# Mutating a minibinder against a putative endonuclease

The target is a putative endonuclease from Flavobacteriaceae.

Target sequence: MDAVHLYPNLMALPYSVYILKCSNGQFYTGFSANLSQRLKAHAKGEVSFTRDKLPIELVHVSKFANKLRAYDFERYLKTGSGIAFRNKRLV

Starting binder sequence: MKIIRIEDDIFIILYDNIEEIEEILEKYGGIEYINIFEHKEFGEGILAMFKHKGKNYVFIFFKSNPKLKELSKEEYEEIVEEQKEKIEVLEKLQ

A model of the two together, with the target as the first chain:
């Protein structure tokens, strides 16, 4: 996911829904209004789900202008049908 | 830059440099969603969804290269079809 560094203005939308691939192959879906800070927290072991599954890899980012749409997308991705969609189309 | 209209509201844009993407998106304002993805055959793509004058639009950007520039209309339509499920899910969140 190298594009974040190449397109800083394009990636300026404030709300992110992101997916991490953990060292054990599991995926973590999260929401953040400051993705850079949130990724540092994961890497430092400050998030319990990923703490014992480092290193992590950022494999998907969706950026939204609207916070409620971002929350709805995160919520959808955590459902059974959303997990299937994630596996088929996002990772 | 080559612009290919696939549907009334869905376009593929082959850009030559990064500044073209930002200029286009600033021109249309109202950007609601961006996803950067990897296409297995054509490399990095950028999917942007926005509202312009009350209508929803989708732009799919790829860096221009001879392989992409020479695709048929049907081949461009296949690229869009591969993104349709993602577009539909995102449209339903409104």
């Amino acid at each position: 996911m190298d594009a974040v560094h190449l397109y800083p203005n394009l990636m300026a939308l404030p709300y992110s829904v992101y997916i991490l691939k953990c060292s054990n192959g599991q995926f973590y879906t999260g929401f953040s209004a400051n993705l850079s800070q949130r990724l540092k927290a994961h890497a430092k072991g400050e998030v319990s789900f990923t703490r014992d599954k480092l290193p992590i890899e950022l494999v998907h980012v969706s950026k939204f202008a609207n916070k409620l749409r971002a929350y709805d997308f995160e919520r959808y991705l955590k459902t059974g049908s959303g997990i299937a969609f994630r596996n088929k189309r996002l990772v | 830059m080559k612009i290919i209209r696939i549907e009334d509201d869905i376009f593929i844009i082959l850009y030559d440099n990064i500044e073209e993407i930002e200029e286009i998106l600033e021109k249309y304002g109202g950007i609601e969603y961006i996803n950067i993805f990897e296409h297995k055959e054509f490399g990095e793509g950028i999917l942007a969804m926005f509202k312009h004058k009350g209508k929803n639009y989708v732009f799919i950007f790829f860096k221009s290269n001879p392989k992409l520039k020479e695709l048929s209309k049907e081949e461009y339509e296949e690229i869009v079809e591969e993104q349709k499920e993602k577009i539909e899910v995102l449209e339903k969140l409104q």

Every structure and every change in binding described here comes from computation, not from measurement.

## Step 1: Ile18Val, Glu32Arg and Tyr33Arg

The predicted binding outlook for these mutations is strongly negative relative to the starting design, our first template. In the template, Ile18 of helix 1 rests on target Tyr7. On binder strand 3, Glu32 forms a salt bridge with target Arg69, and Tyr33 engages target Ser62 and Phe64. The variant cannot be placed reliably on the target, so repulsion between the new arginines and Arg69 is only a possible explanation. The template stays.

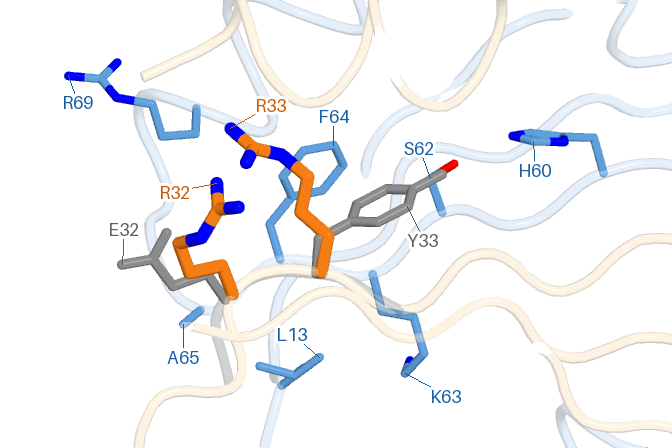
Tyr33Arg and Glu32Arg, with old side chains in gray, new ones in orange, and target residues including Ser62, Phe64 and Arg69 in blue. The close-ups each come from a single predicted structure, whose polar contacts are dashed; the description keeps to bonds found in a majority of the models.

## Step 2: Tyr33Gln

The computed verdict on Tyr33Gln is that it greatly destabilizes binding. Glutamine still touches target Phe64 but neither hydrogen-bonds to Ser62 nor packs against it. Farther along the strand, the hydrogen bond to target Val61 passes from binder Asn35 to Ile36. A flexible amide appears to be a poor substitute for tyrosine's broad ring and hydroxyl, and Tyr33 is retained.

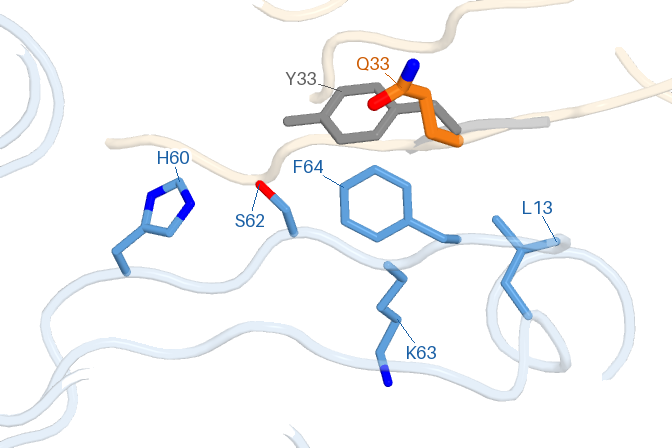
Tyr33Gln beside target Ser62, Lys63 and Phe64.

## Step 3: Glu22Asn, Val89Pro and Leu93His

After these mutations, the binder is predicted to hold the target far more loosely than the template does. Asn22 in helix 1 adds a hydrogen bond to target Asn9. However, Pro89 in helix 3 loses valine's contact with target Phe73, and His93 in the following loop gives up leucine's contacts with target Asp72 and Phe73. Proline may distort the helix, and uncovering Phe73 is plausibly costly. None is kept.

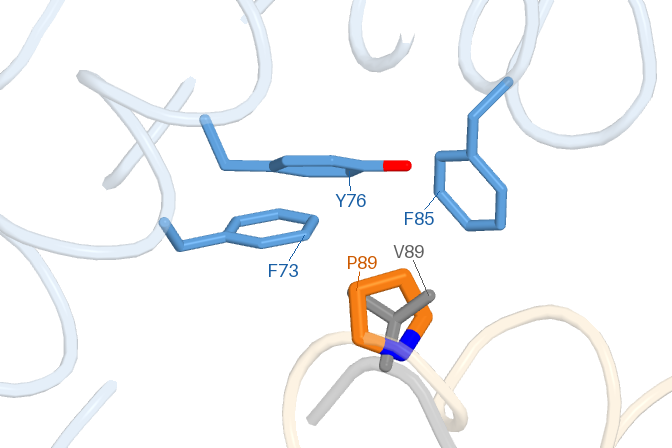
Val89Pro facing target Phe73, Tyr76 and Phe85.

## Step 4: Lys86His

Compared with the template, the binder carrying Lys86His shows a gain in predicted affinity. Lysine at this helix 3 position lies against target Phe85; histidine keeps that contact and also reaches target Leu90. A compact, largely uncharged ring probably suits this hydrophobic patch better than a long, charged chain. This variant becomes the template.

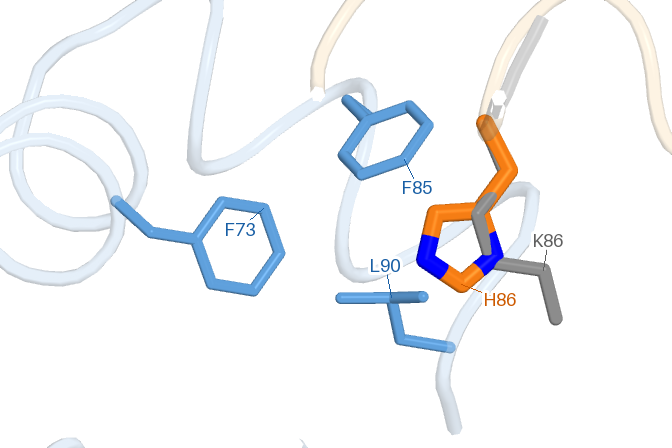
Lys86His near target Phe73, Phe85 and Leu90.

## Step 5: Glu32Phe, Ile36Leu and Val89Ile

Predicted affinity for this variant falls sharply. On strand 3, Phe32 preserves the backbone hydrogen bond to target Ala65, but Leu36 leaves target Tyr7 and Met11 for Met1, retaining only Ala3. Binder Ile89 meets the same aromatic residues as valine. The altered branching at position 36 or the lost charge at 32 could be responsible, but their effects cannot be separated. The template is unchanged.

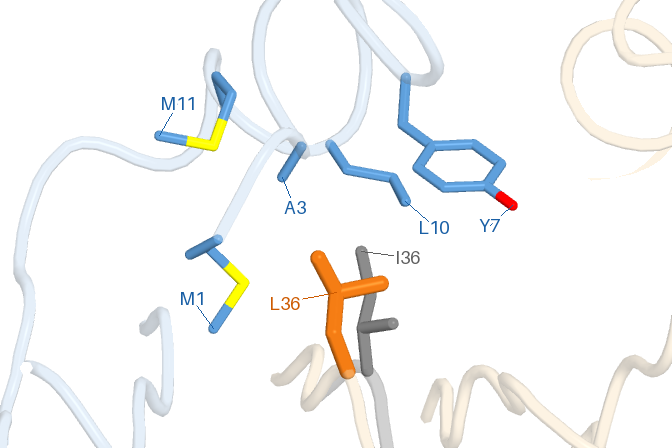
Ile36Leu among target Met1, Ala3, Tyr7 and Met11.

## Step 6: Ile31Val, Ile36Val, His52Tyr and Leu90Ile

Here the predicted binding outlook is positive. Loop residue Val31 only grazes target Leu13, where isoleucine made firm contact, and Val36 keeps target Ala3 and Met11 but releases Tyr7. Position 52 on strand 4 has no lasting target contact before or after. In helix 3, Ile90 reproduces leucine's packing against target Phe64 and Phe73 and its backbone hydrogen bond to Arg69.

Although binder Glu44 gains contact with target Ala3, the contacts do not clearly explain the improvement. All four mutations enter the template.

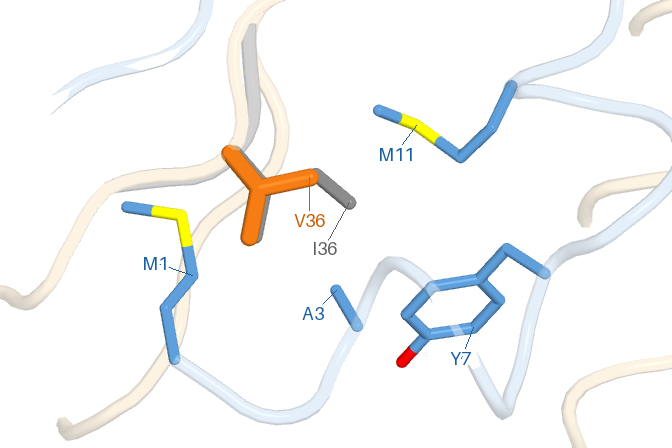
Ile36Val with target Ala3, Tyr7 and Met11.

## Step 7: Val89Ile

Taken alone, Val89Ile is computed to be roughly neutral for binding. Both side chains sit against target Phe73, Tyr76 and Phe85, while binder Glu85 loses its salt bridge to target Arg89 in the variant. The aromatic cluster seems to accommodate the extra carbon without a net benefit. The template keeps valine.

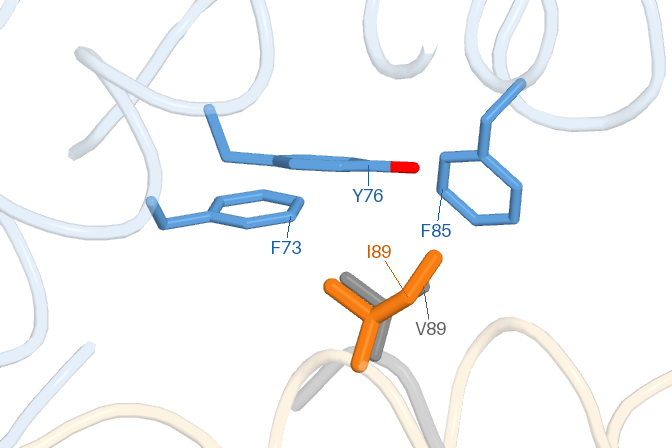
Val89Ile against target Phe73, Tyr76 and Phe85.

## Step 8: Tyr15Phe, Ile34Glu, Glu85Asp and Leu93Pro

With these mutations, the binder is expected to grip the target much more weakly than the template does. Phe15 on strand 2 lacks the hydroxyl that bonded to target Tyr7. Glu34 on strand 3 keeps its backbone pairing with target Lys63 and its contact with Leu10, but loses Met11 and Leu13; a carboxylate is probably unwelcome among these nonpolar side chains. Binder Asp85 retains its salt bridges but loses target Phe85, and Pro93 surrenders nearly all of leucine's packing. The set is discarded.

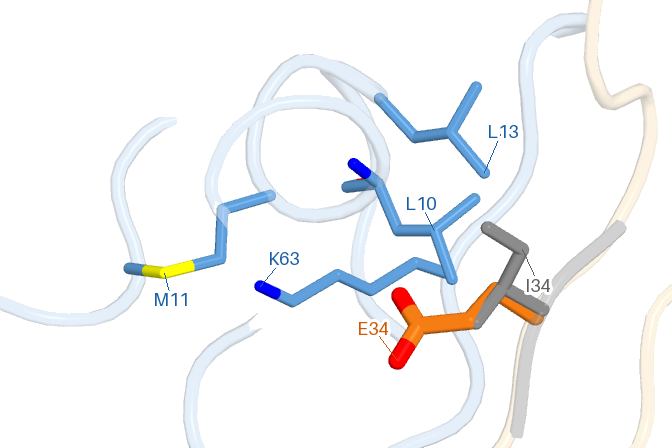
Ile34Glu beside target Leu10, Met11, Leu13 and Lys63.

## Step 9: Glu32Gln, Tyr33Trp and Glu44Val

Relative to the template, this variant shows a large loss of predicted affinity. Neutral Gln32 cannot form the salt bridge to target Arg69. Trp33 still hydrogen-bonds to target Ser62 and touches Phe64, but no longer packs against the serine. On strand 4, Val44 exchanges a hydrogen bond to target Tyr7 for contact with Leu6. The lost polar interactions may outweigh the new packing, and the template stands.

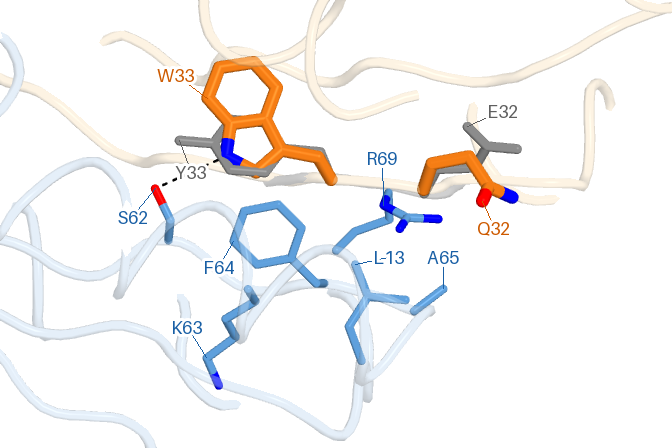
Tyr33Trp and Glu32Gln near target Ser62, Phe64, Ala65 and Arg69.

## Step 10: Glu32Val, Tyr33Phe, Glu85Met and Val89Arg

Predicted affinity for this combination drops steeply. No dependable model of the complex emerges, so we can reason only from the template. The mutations remove the binder's acidic partners for target Arg69, Lys88 and Arg89, delete the hydroxyl near target Ser62, and put a charge where valine met the target's aromatic cluster. Any of these could hurt, and none is adopted.

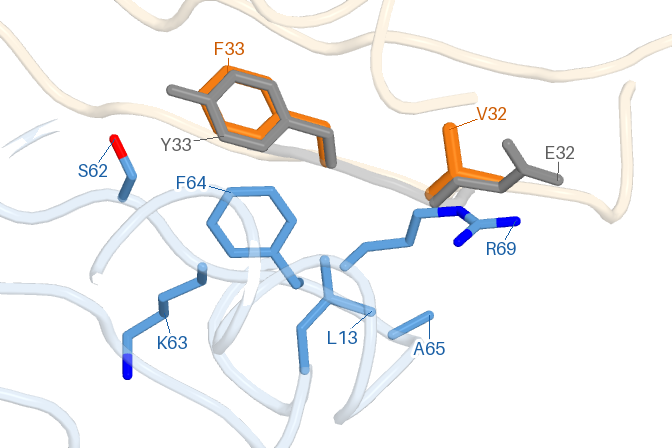
Tyr33Phe and Glu32Val with target Ser62, Phe64 and Arg69.

## Step 11: Ile46Asp, Glu85Trp and Val89Ile

The modelled outlook for binding is strongly negative. On strand 4, Asp46 gains a hydrogen bond to target Tyr7 but loses isoleucine's contact with Leu10, while binder Tyr15 and Ile18 disengage from Tyr7. Trp85 lies against target Phe85 and Lys88 but cannot replace glutamate's salt bridges. Since Ile89 keeps valine's contacts and is neutral alone, suspicion falls on the other two mutations. The template is retained.

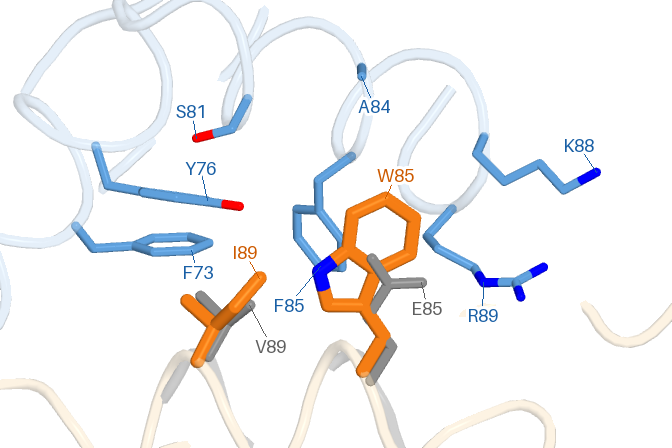
Glu85Trp and Val89Ile facing target Phe73, Tyr76, Phe85, Lys88 and Arg89.

## Step 12: Ile18Glu, Tyr33Phe, Val36Leu and Ile90Leu

The computed verdict is that this set severely destabilizes binding. The variant's position on the target is too uncertain to assign contacts. Glu18 introduces charge where isoleucine covered target Tyr7, Phe33 lacks a hydroxyl for target Ser62, and Leu36 reshapes the surface facing target Ala3 and Met11. Binder Leu90 restores the starting residue. The cause remains unresolved, and the template stays.

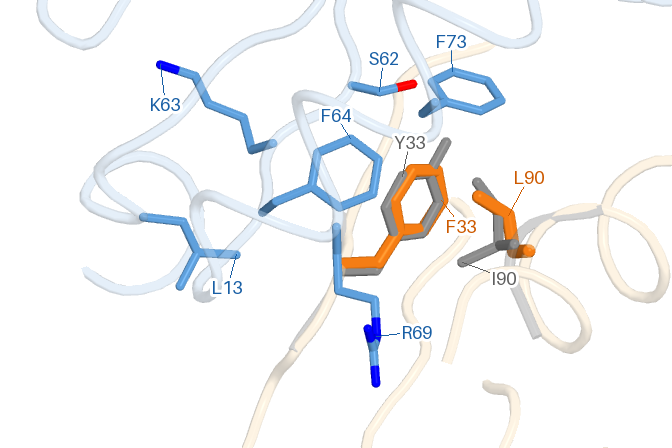
Tyr33Phe and Ile90Leu near target Ser62, Phe64, Arg69 and Phe73.

## Step 13: Ile34Val, Glu82Lys, Ile90Leu and Leu93Ile

After these mutations, the binder is predicted to hold on more loosely than the template. The shorter Val34 no longer reaches target Met11, and Ile93 keeps target Phe64 and Phe73 but loses Arg69 and Asp72. In helix 3, position 82 only brushes target Arg89 with either charge, and position 90 keeps its contacts. Thinner packing at 34 and 93 is a reasonable explanation. The variant is set aside.

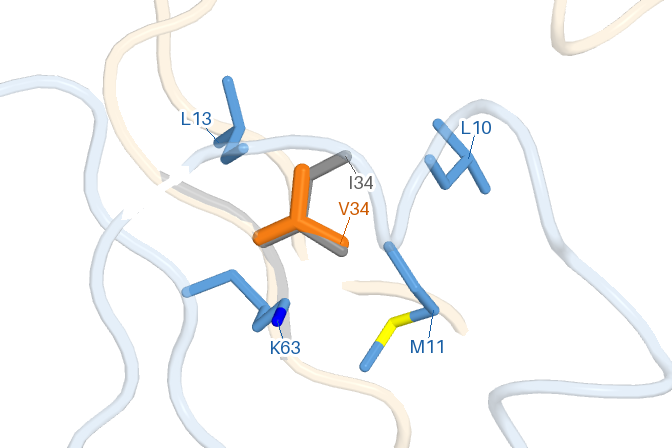
Ile34Val beside target Leu10, Met11 and Leu13.

## Step 14: Ile18Trp, Tyr33Trp and Glu44Met

Against the template, this binder shows a large loss of computed affinity. Trp18 extends from target Tyr7 to Leu10, but Trp33 again loses packing against target Ser62, and Met44 touches target Tyr7 without hydrogen-bonding to it. The parallel with step 9 suggests that position 33, position 44 or both need a particular fit that hydrophobic bulk does not supply. Nothing is carried forward.

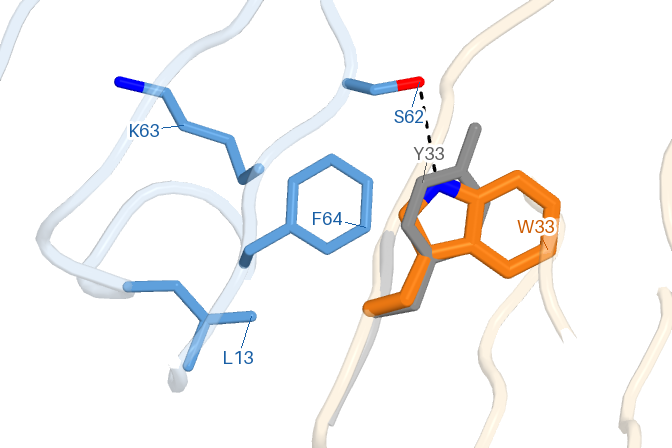
Tyr33Trp with target Ser62, Lys63 and Phe64.

## Step 15: Tyr28Leu

Predicted affinity for the Tyr28Leu variant stays about the same. Neither side chain at this helix 1 position makes sustained contact with the target, which probably explains the tolerance. Binder Glu44 slips away from target Ala3 at no evident cost. The template keeps tyrosine.

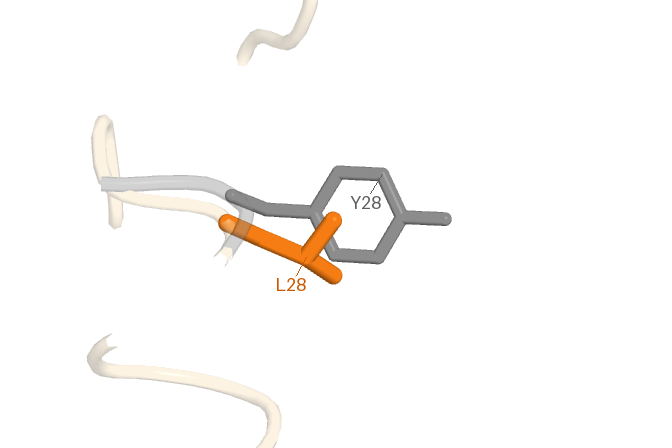
Tyr28Leu, with no target residue near enough to be drawn.

## Step 16: Ile21Val, Tyr28Leu and Val89Ile

The predicted binding outlook for this combination is positive. In helix 1, Ile21 touched target Tyr7 and Leu10, whereas Val21 merely skims Leu10. Leu28 stays off the interface, and Ile89 keeps its aromatic partners. Target Tyr7 loses its hydrogen bond to binder Tyr15 but gains packing from Val36 and Glu44.

Tyr28Leu and Val89Ile are each neutral alone, so the gain may come from Ile21Val or from the combination, perhaps through repacking around Tyr7. All three are kept.

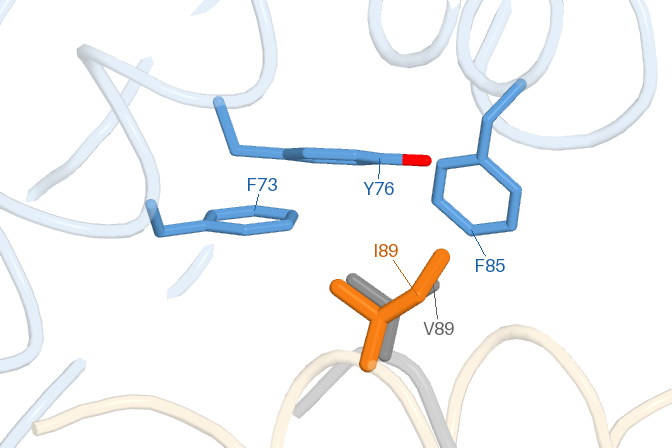
Val89Ile amid target Phe73, Tyr76 and Phe85.

## The resulting design

The best design is that of step 16, predicted to bind far better than the start and modelled with a confident interface. It carries Ile21Val, Tyr28Leu, Ile31Val, Ile36Val, His52Tyr, Lys86His, Val89Ile and Leu90Ile.

Final binder sequence: MKIIRIEDDIFIILYDNIEEVEEILEKLGGVEYINVFEHKEFGEGILAMFKYKGKNYVFIFFKSNPKLKELSKEEYEEIVEEQKEHIEIIEKLQ

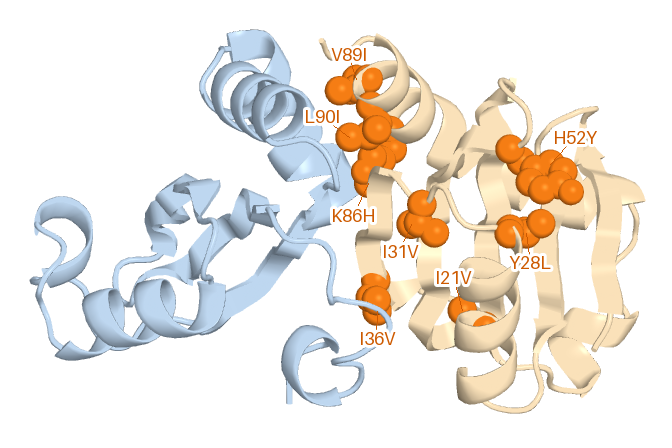
The final complex, with the target in pale blue, the binder in pale orange, and side chains that differ from the start as orange spheres.

## What this target wants from a binder

The predictions favor a binder strand that hydrogen-bonds to the target backbone at Val61, Lys63 and Ala65. On that strand, Tyr33 has the clearest support, meeting target Ser62 and Phe64. Glu32 supplies a charge for target Arg69, while the branched Ile34 and Val36 cover the target's nonpolar Ala3, Leu10, Met11 and Leu13. Nearby, hydrophobic Ile18 and Ile46 and hydrogen-bonding Glu44 attend to target Tyr7 and Leu10.

From helix 3 and the following loop, the predictions favor histidine at 86 and aliphatic side chains at 89, 90 and 93, set against target Phe64, Phe73, Tyr76 and Phe85. Glutamate at binder position 85 both packs and pairs with target Lys88.

They argue against replacing binder Tyr33, removing the acids at 32, 44 or 85, placing charge at 18, 34, 46 or 89, and introducing leucine at 36 or proline at 89 or 93. Apart from Tyr33Gln, these warnings rest on mutations made in groups, so each is an inference.